# Reshaping a minibinder against thioredoxin

The surface this binder covered ran from the exposed edge of a β-sheet, across neighbouring loops, to a hydrophobic patch of valine, leucine, methionine and phenylalanine. It belonged to a thioredoxin from an unclassified member of the Acidobacteriota.

Target sequence: MLELFDKTFDDTVSKTKGLILIDCYSEDCPPCQALEPILDKLKMEFSGRVTFFKLNVLKNPDMMGRFSLFSVPTLLFIYQGKPIAEIIGAFPEKTIHLKMQSLLEGIPEFQVD

The starting minibinder, 71 residues long: QPPYLVFDLNDPESKKALKERRKRMKKAFDEIEEAFKKNKSSEKVLEKYKDSLSGSEYYFLILYYKYLKRQ

Here is the predicted structure of the unmutated complex.
């Protein structure tokens, strides 16, 4: 998963089409570590529709402040440069999967008929 | 209650709930930062929030305190 930083965030996000999921994490965070294999699986399943990034919250204070990231793990969903959803805390794979499908259904380029 | 929260920013009720949560959390993080900058007991601030924040919220406040100490 590609890492985002304060200085690269805007350029990277502006070049990315479709839905963006950002894994907002910190070091010394067991729930963040437990989430990694779940997100790796979902990345493969949603390839081509959702692009996954990581962001170390404490090492990126500008993004921490801009998105009010006061908990980890946090999944931040961005479309066309705007946050559209957020999942905060320890979450099961099913919850993440359902949210990703729901968000994609609301995006014109992924709508069925 | 599950230890996670889901927010949809197209829903006004959800957006309002997230904004209120962010304001509450920002207050806790600002108090830790202020105590650290003034060389006051950050442990007293942590104790103040121990029972009012969720376990995961409180844990991240502790991580923020430890991060500030290393800087």
């Amino acid at each position: 998963m590609l890492e985002l930083f304060d200085k690269t965030f805007d350029d990277t996000v502006s070049k990315t089409k479709g839905l963006i999921l950002i894994d907002c994490y910190s070091e010394d965070c067991p729930p963040c570590q437990a989430l990694e294999p779940i997100l790796d699986k979902l990345k493969m399943e949603f390839s081509g529709r959702v692009t996954f990034f990581k962001l170390n919250v404490l090492k990126n204070p500008d993004m921490m402040g801009r998105f009010s990231l006061f908990s980890v793990p946090t999944l931040l969903f961005i479309y066309q440069g705007k946050p559209i959803a957020e999942i905060i805390g320890a979450f099961p794979e099913k919850t993440i999967h359902l949210k990703m499908q729901s968000l994609l259904e609301g995006i014109p380029e992924f709508q069925v008929d | 209650q599950p230890p996670y929260l889901v927010f949809d920013l197209n829903d006004p009720e959800s957006k309002k709930a997230l904004k209120e949560r962010r304001k509450r959390m920002k207050k806790a993080f600002d108090e830790i930062e202020e105590a650290f900058k003034k060389n006051k007991s950050s442990e007293k601030v942590l104790e103040k929030y121990k029972d009012s924040l969720s376990g995961s919220e409180y844990y991240f406040l502790i991580l923020y305190y430890k991060y500030l100490k290393r800087q």

All structures here were computed, and each reported effect came from a prediction model's rating of the interface rather than from measurement.

The binder began with a short strand paired against target residues Ile84 to Ile88. Its first helix lay over the target loop carrying Phe70 and Ser71, and its third helix reached target Leu58 and Met64. Each variant below carried substitutions in the binder and was compared with the running best from which it was made.

1. From what the model said, Arg22→Lys with Glu57→Asp likely enhanced binding. In the first helix, binder Lys22 kept the arginine's contacts, including a salt bridge to target Glu86 and a hydrogen bond to the backbone of target Phe67. In the third helix, binder Asp57 formed a hydrogen bond to target Ser71, which the glutamate had only grazed. The shorter acid may have positioned its carboxylate better, though neither change was tested alone. Both were carried forward.

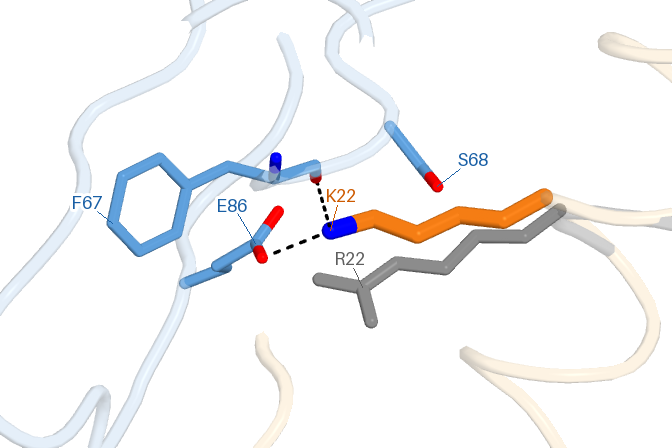
Arg22→Lys is shown with the old side chain in gray, the new one in orange, and target Phe67, Ser68 and Glu86 in blue. Only one of the repeated predictions is pictured each time, with dashes for its possible hydrogen bonds; only those that persist from model to model count as bonds in the text.

2. The predicted binding outcome for Leu5→Gln, Val6→Ile, Tyr64→Phe and Tyr67→Ser, compared with the running best, was a gain. On the binder strand, Gln5 preserved the backbone pairing with target Ile88, while the larger Ile6 reached target Phe91 as well as Ile87 and Lys99. Binder Phe64 stayed against target Leu58 and Met64, and binder Ser67 still touched that leucine but gave up a hydrogen bond to its backbone. Fuller hydrophobic packing along the strand may have contributed. All four substitutions were kept.

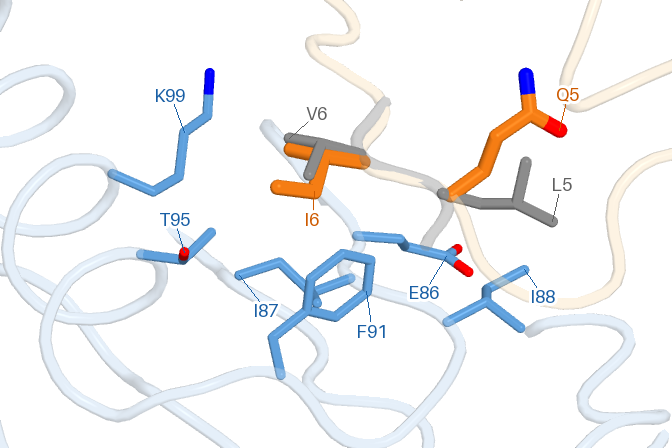
Val6→Ile and Leu5→Gln appear beside target Ile87, Ile88, Phe91 and Lys99.

3. Per the model, Pro3→Ile, Asp8→Ser, Phe60→Ser and Phe64→Met together probably impaired recognition of the target. Binder Phe60 had nestled among target Ser26, Val57, Leu58, Phe70, Ser71 and Val72, whereas serine reached only Ser71 and the Val72 backbone. Binder position 8 also traded its salt bridge with target Lys99 for a hydrogen bond. Either loss could have outweighed the new methionine's added contact with target Phe70.

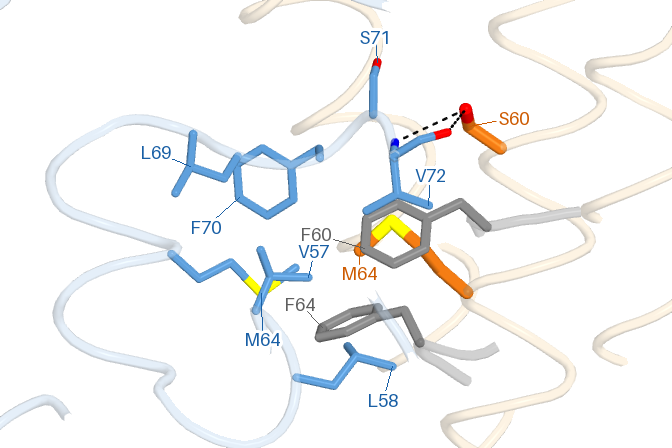
Phe60→Ser and Phe64→Met are shown with target Val57, Leu58, Met64, Phe70 and Val72.

4. The model suggested that Gln5→Val with Asp8→Tyr likely diminished binding a great deal. Binder Val5 maintained the backbone hydrogen bond to target Ile88. Binder Tyr8 lay against target Lys99 but could not offer it an opposite charge, making the missing salt bridge a plausible cause, although the valine may have shared the blame.

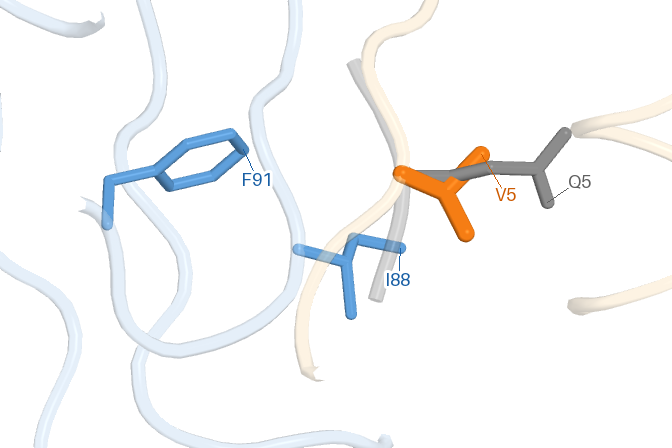
Gln5→Val appears next to target Ile88 and Phe91.

5. Against the running best, Pro3→Gly, Phe7→Tyr and Leu53→Met amounted to a predicted gain in binding. Binder Tyr7 paired with target Glu86 and leaned on target Ile88 just as phenylalanine had, while binder Gly3 hardly met the target and Met53 made no lasting contact. Binder Asp8 added some packing against target Lys99, but the contacts otherwise left the gain unexplained. This variant became the running best.

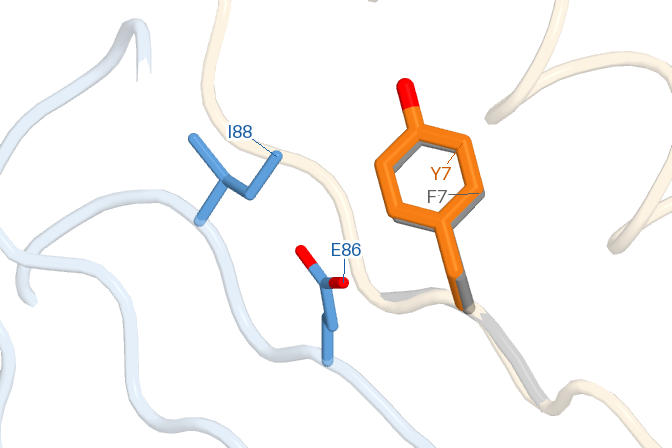
Phe7→Tyr is shown beside target Glu86 and Ile88.

6. In the model, Tyr4→His, Gln5→Leu, Arg21→Tyr and Ser67→Asn probably weakened recognition of the target. Binder Tyr4 had covered the target loop of Gly89, Ala90 and Phe91, of which histidine reached only the glycine. Binder Tyr21 stayed on target Ile88 but lacked the arginine's hydrogen bond to target Ser71. The other two positions kept their contacts, so suspicion fell on binder positions 4 and 21.

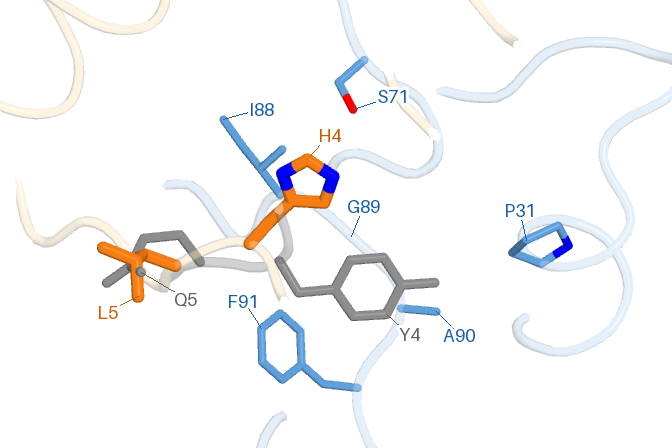
Tyr4→His and Gln5→Leu appear with target Ile88, Gly89, Ala90 and Phe91.

7. Going by the model, Ile6→Val, Leu9→Met, Lys26→Met and Phe29→Ile likely reduced binding. Just past the binder strand, Met9 no longer touched target Pro83, and in the first helix, binder Ile29 kept target Phe70 but fell short of target Met64. The hydrogen bond from binder Arg21 to target Ser71 also disappeared. Several small losses may have added up, despite new contacts elsewhere.

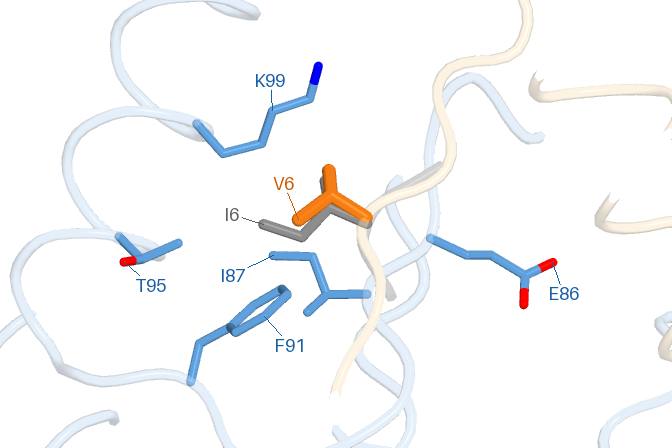
Ile6→Val is shown among target Ile87, Phe91, Thr95 and Lys99.

8. For Tyr4→Asp, Arg21→Tyr and Met53→Leu, the computed binding outcome was a loss relative to the running best. Binder Asp4 touched only Phe91 in the target loop, and binder Tyr21 again missed the hydrogen bond to target Ser71. Binder position 53 remained clear of the target. A short, charged side chain seemed a poor match for that nonpolar loop, but its effect could not be separated from the arginine's removal.

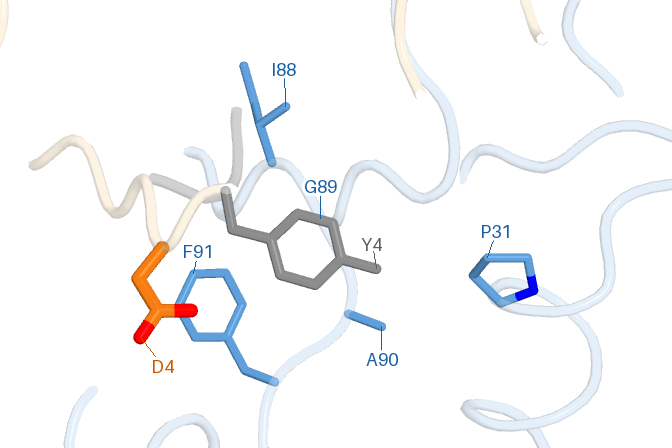
Tyr4→Asp appears near target Gly89, Ala90 and Phe91.

9. According to the model, Tyr7→Asn with Asp8→Ile probably impaired recognition severely. The salt bridge to target Lys99 vanished, as did the backbone hydrogen bonds from binder position 7 to target Glu86 and from binder Gln5 to target Ile88. The strand pairing appeared to be coming undone. Even backbone bonds depend on side chains to hold a strand in place, and asparagine favors strand geometry much less than tyrosine does.

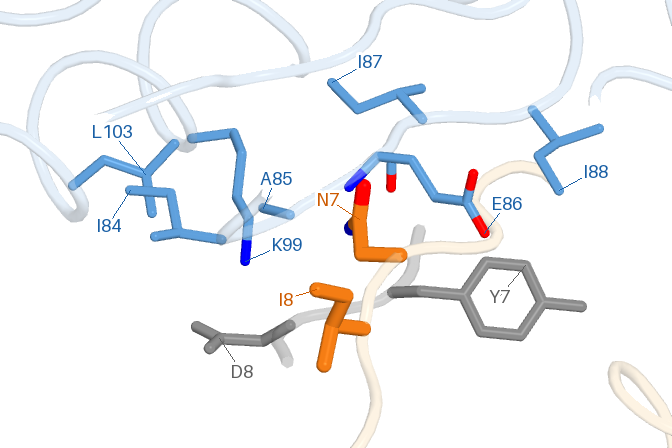
Tyr7→Asn and Asp8→Ile are shown with target Glu86, Ile87, Ile88 and Lys99.

10. The prediction was that Arg21→Tyr, Lys22→Arg, Asp57→Glu and Phe64→Tyr likely diminished binding. This time binder Tyr21 did form a hydrogen bond to target Ser71, and binder positions 22 and 64 kept their partners. Binder Glu57, however, lost the aspartate's bond to that serine. This echoed the first variant in reverse and again suggested that the length of the acid mattered.

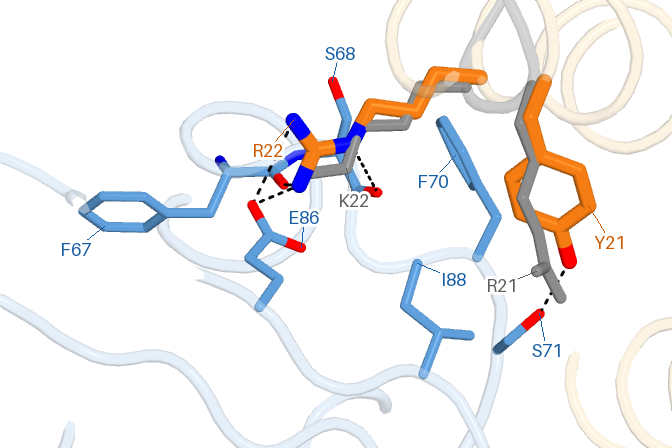
Lys22→Arg and Arg21→Tyr appear beside target Phe67, Ser68, Ser71, Glu86 and Ile88.

11. Set beside the running best, Tyr4→Met with Leu63→Gln was a wash for predicted binding. Binder Met4 covered target Gly89, Ala90 and Phe91 as tyrosine had, suggesting that an aromatic ring was optional there. Binder Gln63 only brushed target Asp28, where leucine had rested, while binder Tyr59 gained a hydrogen bond to that aspartate. Neither substitution was kept.

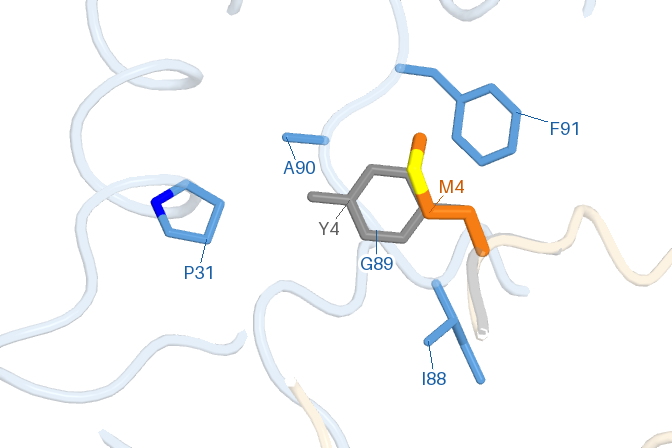
Tyr4→Met is shown with target Gly89, Ala90 and Phe91.

12. Per the model, Tyr4→Lys, Phe29→Tyr, Ser42→Ala and Tyr59→Asn probably left recognition of the target intact. Binder Lys4 lay against target Phe91 and hydrogen-bonded to the backbone of target Ala90, while binder Tyr29 still bridged target Met64 and Phe70. Binder position 42 was outside the interface. Binder Asn59 dropped the bond to the target's Asp28 backbone, a loss that was apparently minor or offset. The running best stayed unchanged.

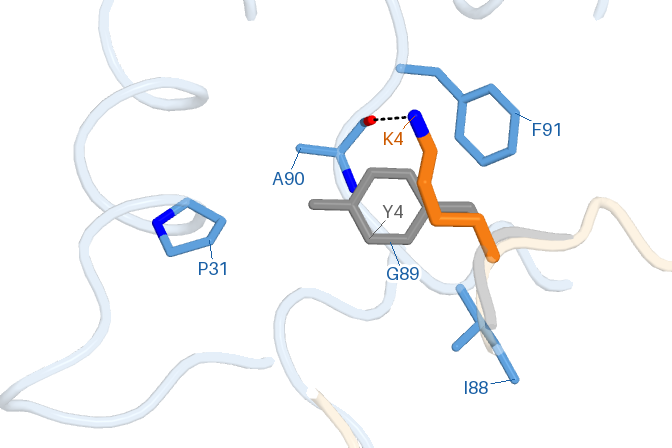
Tyr4→Lys appears alongside target Gly89, Ala90 and Phe91.

13. From what the model said, Arg21→Leu with Phe64→Asn likely cut binding sharply. Binder Leu21 could not hydrogen-bond to target Ser71 and scarcely reached target Ile88. The small, polar Asn64 on the binder kept target Leu58 but lost target Met64. Binder Tyr4 and Ile6 also came away from target Phe91, so the disturbance seemed to spread beyond the two altered helices.

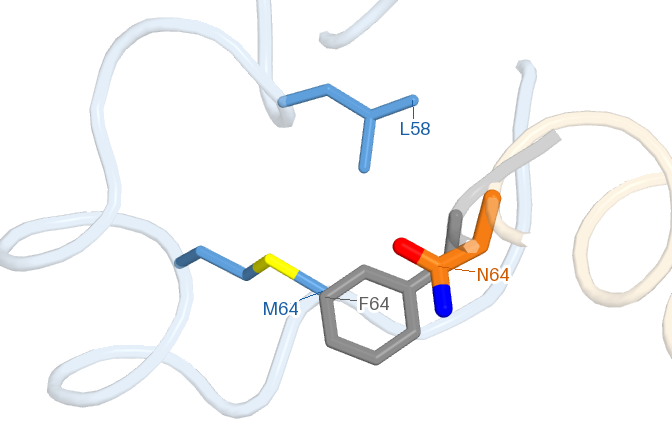
Phe64→Asn is shown with target Leu58 and Met64.

14. The modelled binding outcome for Lys26→Glu with Phe64→Trp was a large loss against the running best. Binder Glu26 only skimmed target Phe70, where the long lysine had lain. Despite its size, binder Trp64 lost touch with target Met64, hinting that shape mattered more than bulk. Farther away, the salt bridge between binder Asp8 and target Lys99 also broke.

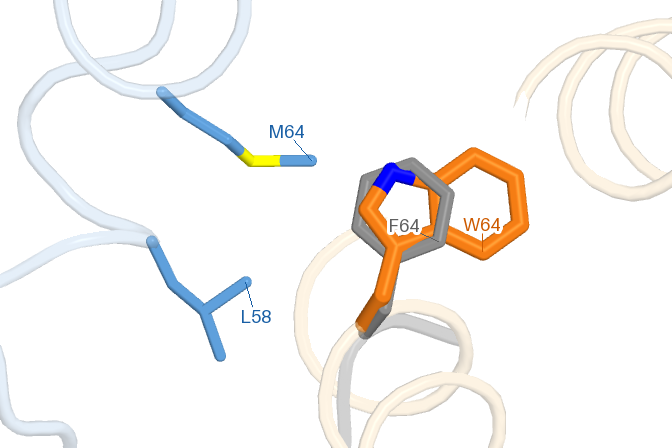
Phe64→Trp appears beside target Leu58 and Met64.

15. As modelled, Arg21→Gln, Lys26→Leu, Phe60→Leu and Leu63→Arg probably hurt recognition of the target. Binder Arg63 gained salt bridges to target Glu27 and Asp28, binder Leu26 stayed on target Phe70, and binder Leu60 kept all the ring's partners except target Ser26. Binder Gln21, however, lost both the bond to target Ser71 and the contact with target Ile88. The new charge pairs apparently could not make up the difference.

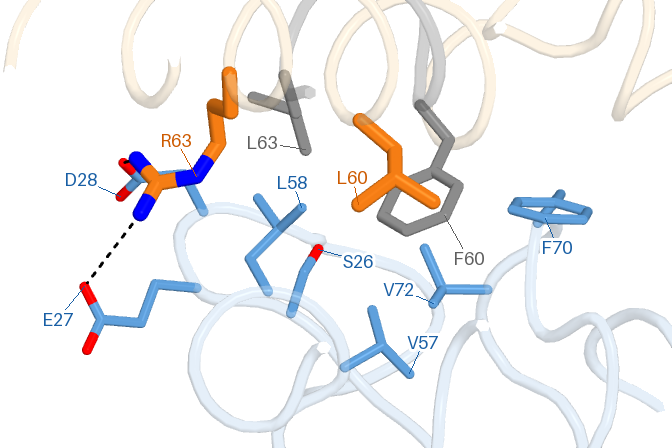
Phe60→Leu and Leu63→Arg are shown with target Ser26, Glu27, Asp28, Leu58 and Phe70.

16. The model indicated that Tyr4→Trp with Lys22→Arg likely had no real effect on binding. Binder Trp4 covered the same target loop as tyrosine, and binder Arg22 reproduced the lysine's contacts with target Phe67, Ser68 and Glu86. Either positive side chain seemed to serve, which pointed indirectly to binder Asp57 as the useful part of the first variant. The pair was not carried forward.

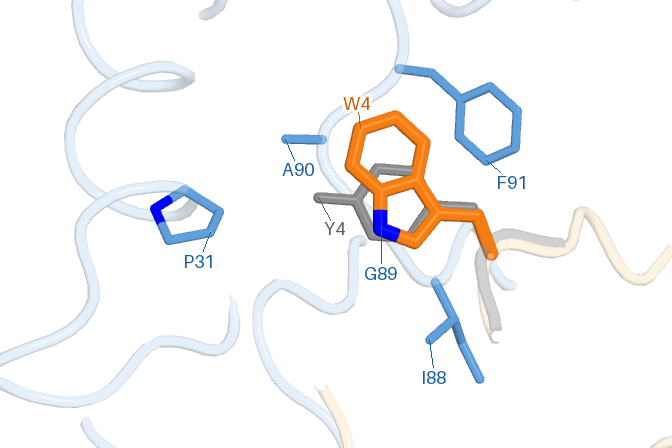
Tyr4→Trp appears with target Gly89, Ala90 and Phe91.

17. Compared with the running best, Leu9→Ala, Asn10→Ser, Asp57→Arg and Leu63→Asn brought a heavy loss in predicted binding. Binder Ala9 kept its backbone bond to target Ile84 but no longer reached target Pro83, and binder Ser10 and Asn63 made little or no contact. Target Ser71 lost its hydrogen bonds from binder positions 57 and 21. Loosening the strand's end and the helices together may explain the size of the drop.

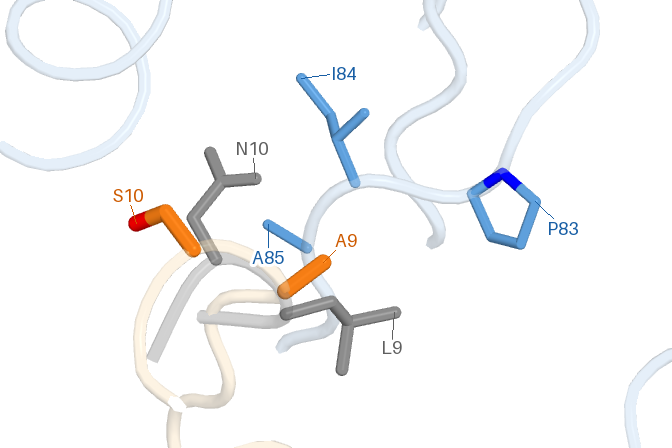
Leu9→Ala and Asn10→Ser are shown beside target Pro83, Ile84 and Ala85.

18. By the model's account, Gly3→Ile, Tyr4→Val, Leu9→Phe and Phe60→Leu probably impaired recognition greatly. Binder Phe9 spread along target Pro83 to Glu86, but binder Ile3 and Val4 had no lasting hold on the target, and binder Leu60 again missed target Ser26. Binder Arg21 and Phe64 also lost their respective links to target Ser71 and Met64. Extra contact at one spot seemingly came with a poorer fit overall.

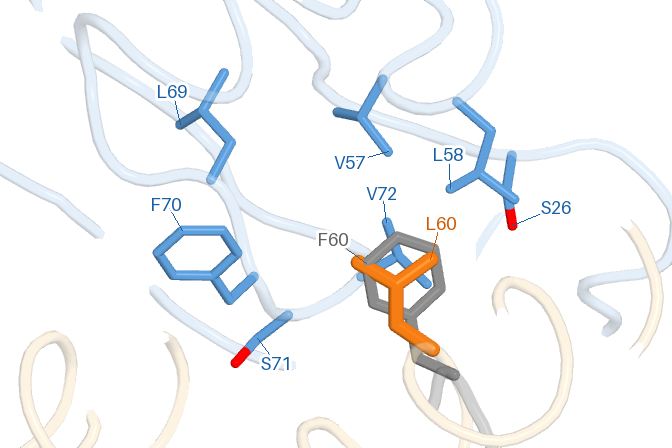
Phe60→Leu appears among target Ser26, Val57, Leu58, Phe70, Ser71 and Val72.

The overall best was variant 5, whose predicted binding was far better than the starting design's and whose interface was modelled with confidence. It combined Pro3→Gly, Leu5→Gln, Val6→Ile, Phe7→Tyr, Arg22→Lys, Leu53→Met, Glu57→Asp, Tyr64→Phe and Tyr67→Ser.

Its sequence: QPGYQIYDLNDPESKKALKERKKRMKKAFDEIEEAFKKNKSSEKVLEKYKDSMSGSDYYFLILFYKSLKRQ

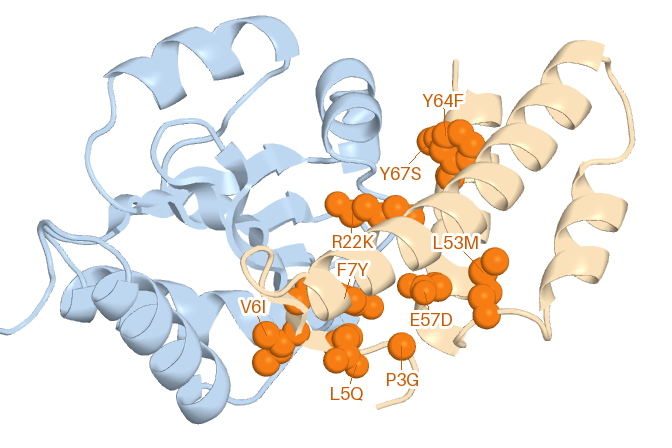
The whole final complex is shown with the target in pale blue, the binder in pale orange, and side chains that differ from the start as orange spheres.

Because substitutions always came in groups, this target's preferences had to be inferred from recurring patterns. Along the sheet edge, the predictions favored a well-paired binder strand: Ile6 against target Ile87 and Phe91, an aromatic residue at position 7 over target Ile88, Asp8 opposite target Lys99, and Leu9 on target Pro83 and Ile84. Binder position 4 was more forgiving, accepting tyrosine, tryptophan, methionine or lysine, all long enough to lie along the neighbouring target loop.

On the binder's helices, the predictions favored phenylalanine at position 60, among target Val57, Leu58, Phe70 and Val72, and at position 64, across target Leu58 and Met64. Binder Lys26 and an aromatic residue at position 29 helped cover target Phe70. Around this patch, the preferred polar contacts ran from binder Arg21 and Asp57 to target Ser71, and from a positive charge at binder position 22 to target Glu86.

The changes to avoid were replacements of binder Asp8, Leu9, Arg21, Lys26, Asp57, Phe60 or Phe64, since every variant that removed one of them was predicted to bind worse. New contacts at the rim did not rescue designs that gave up the strand pairing, the hydrophobic packing or the hydrogen bonds to target Ser71.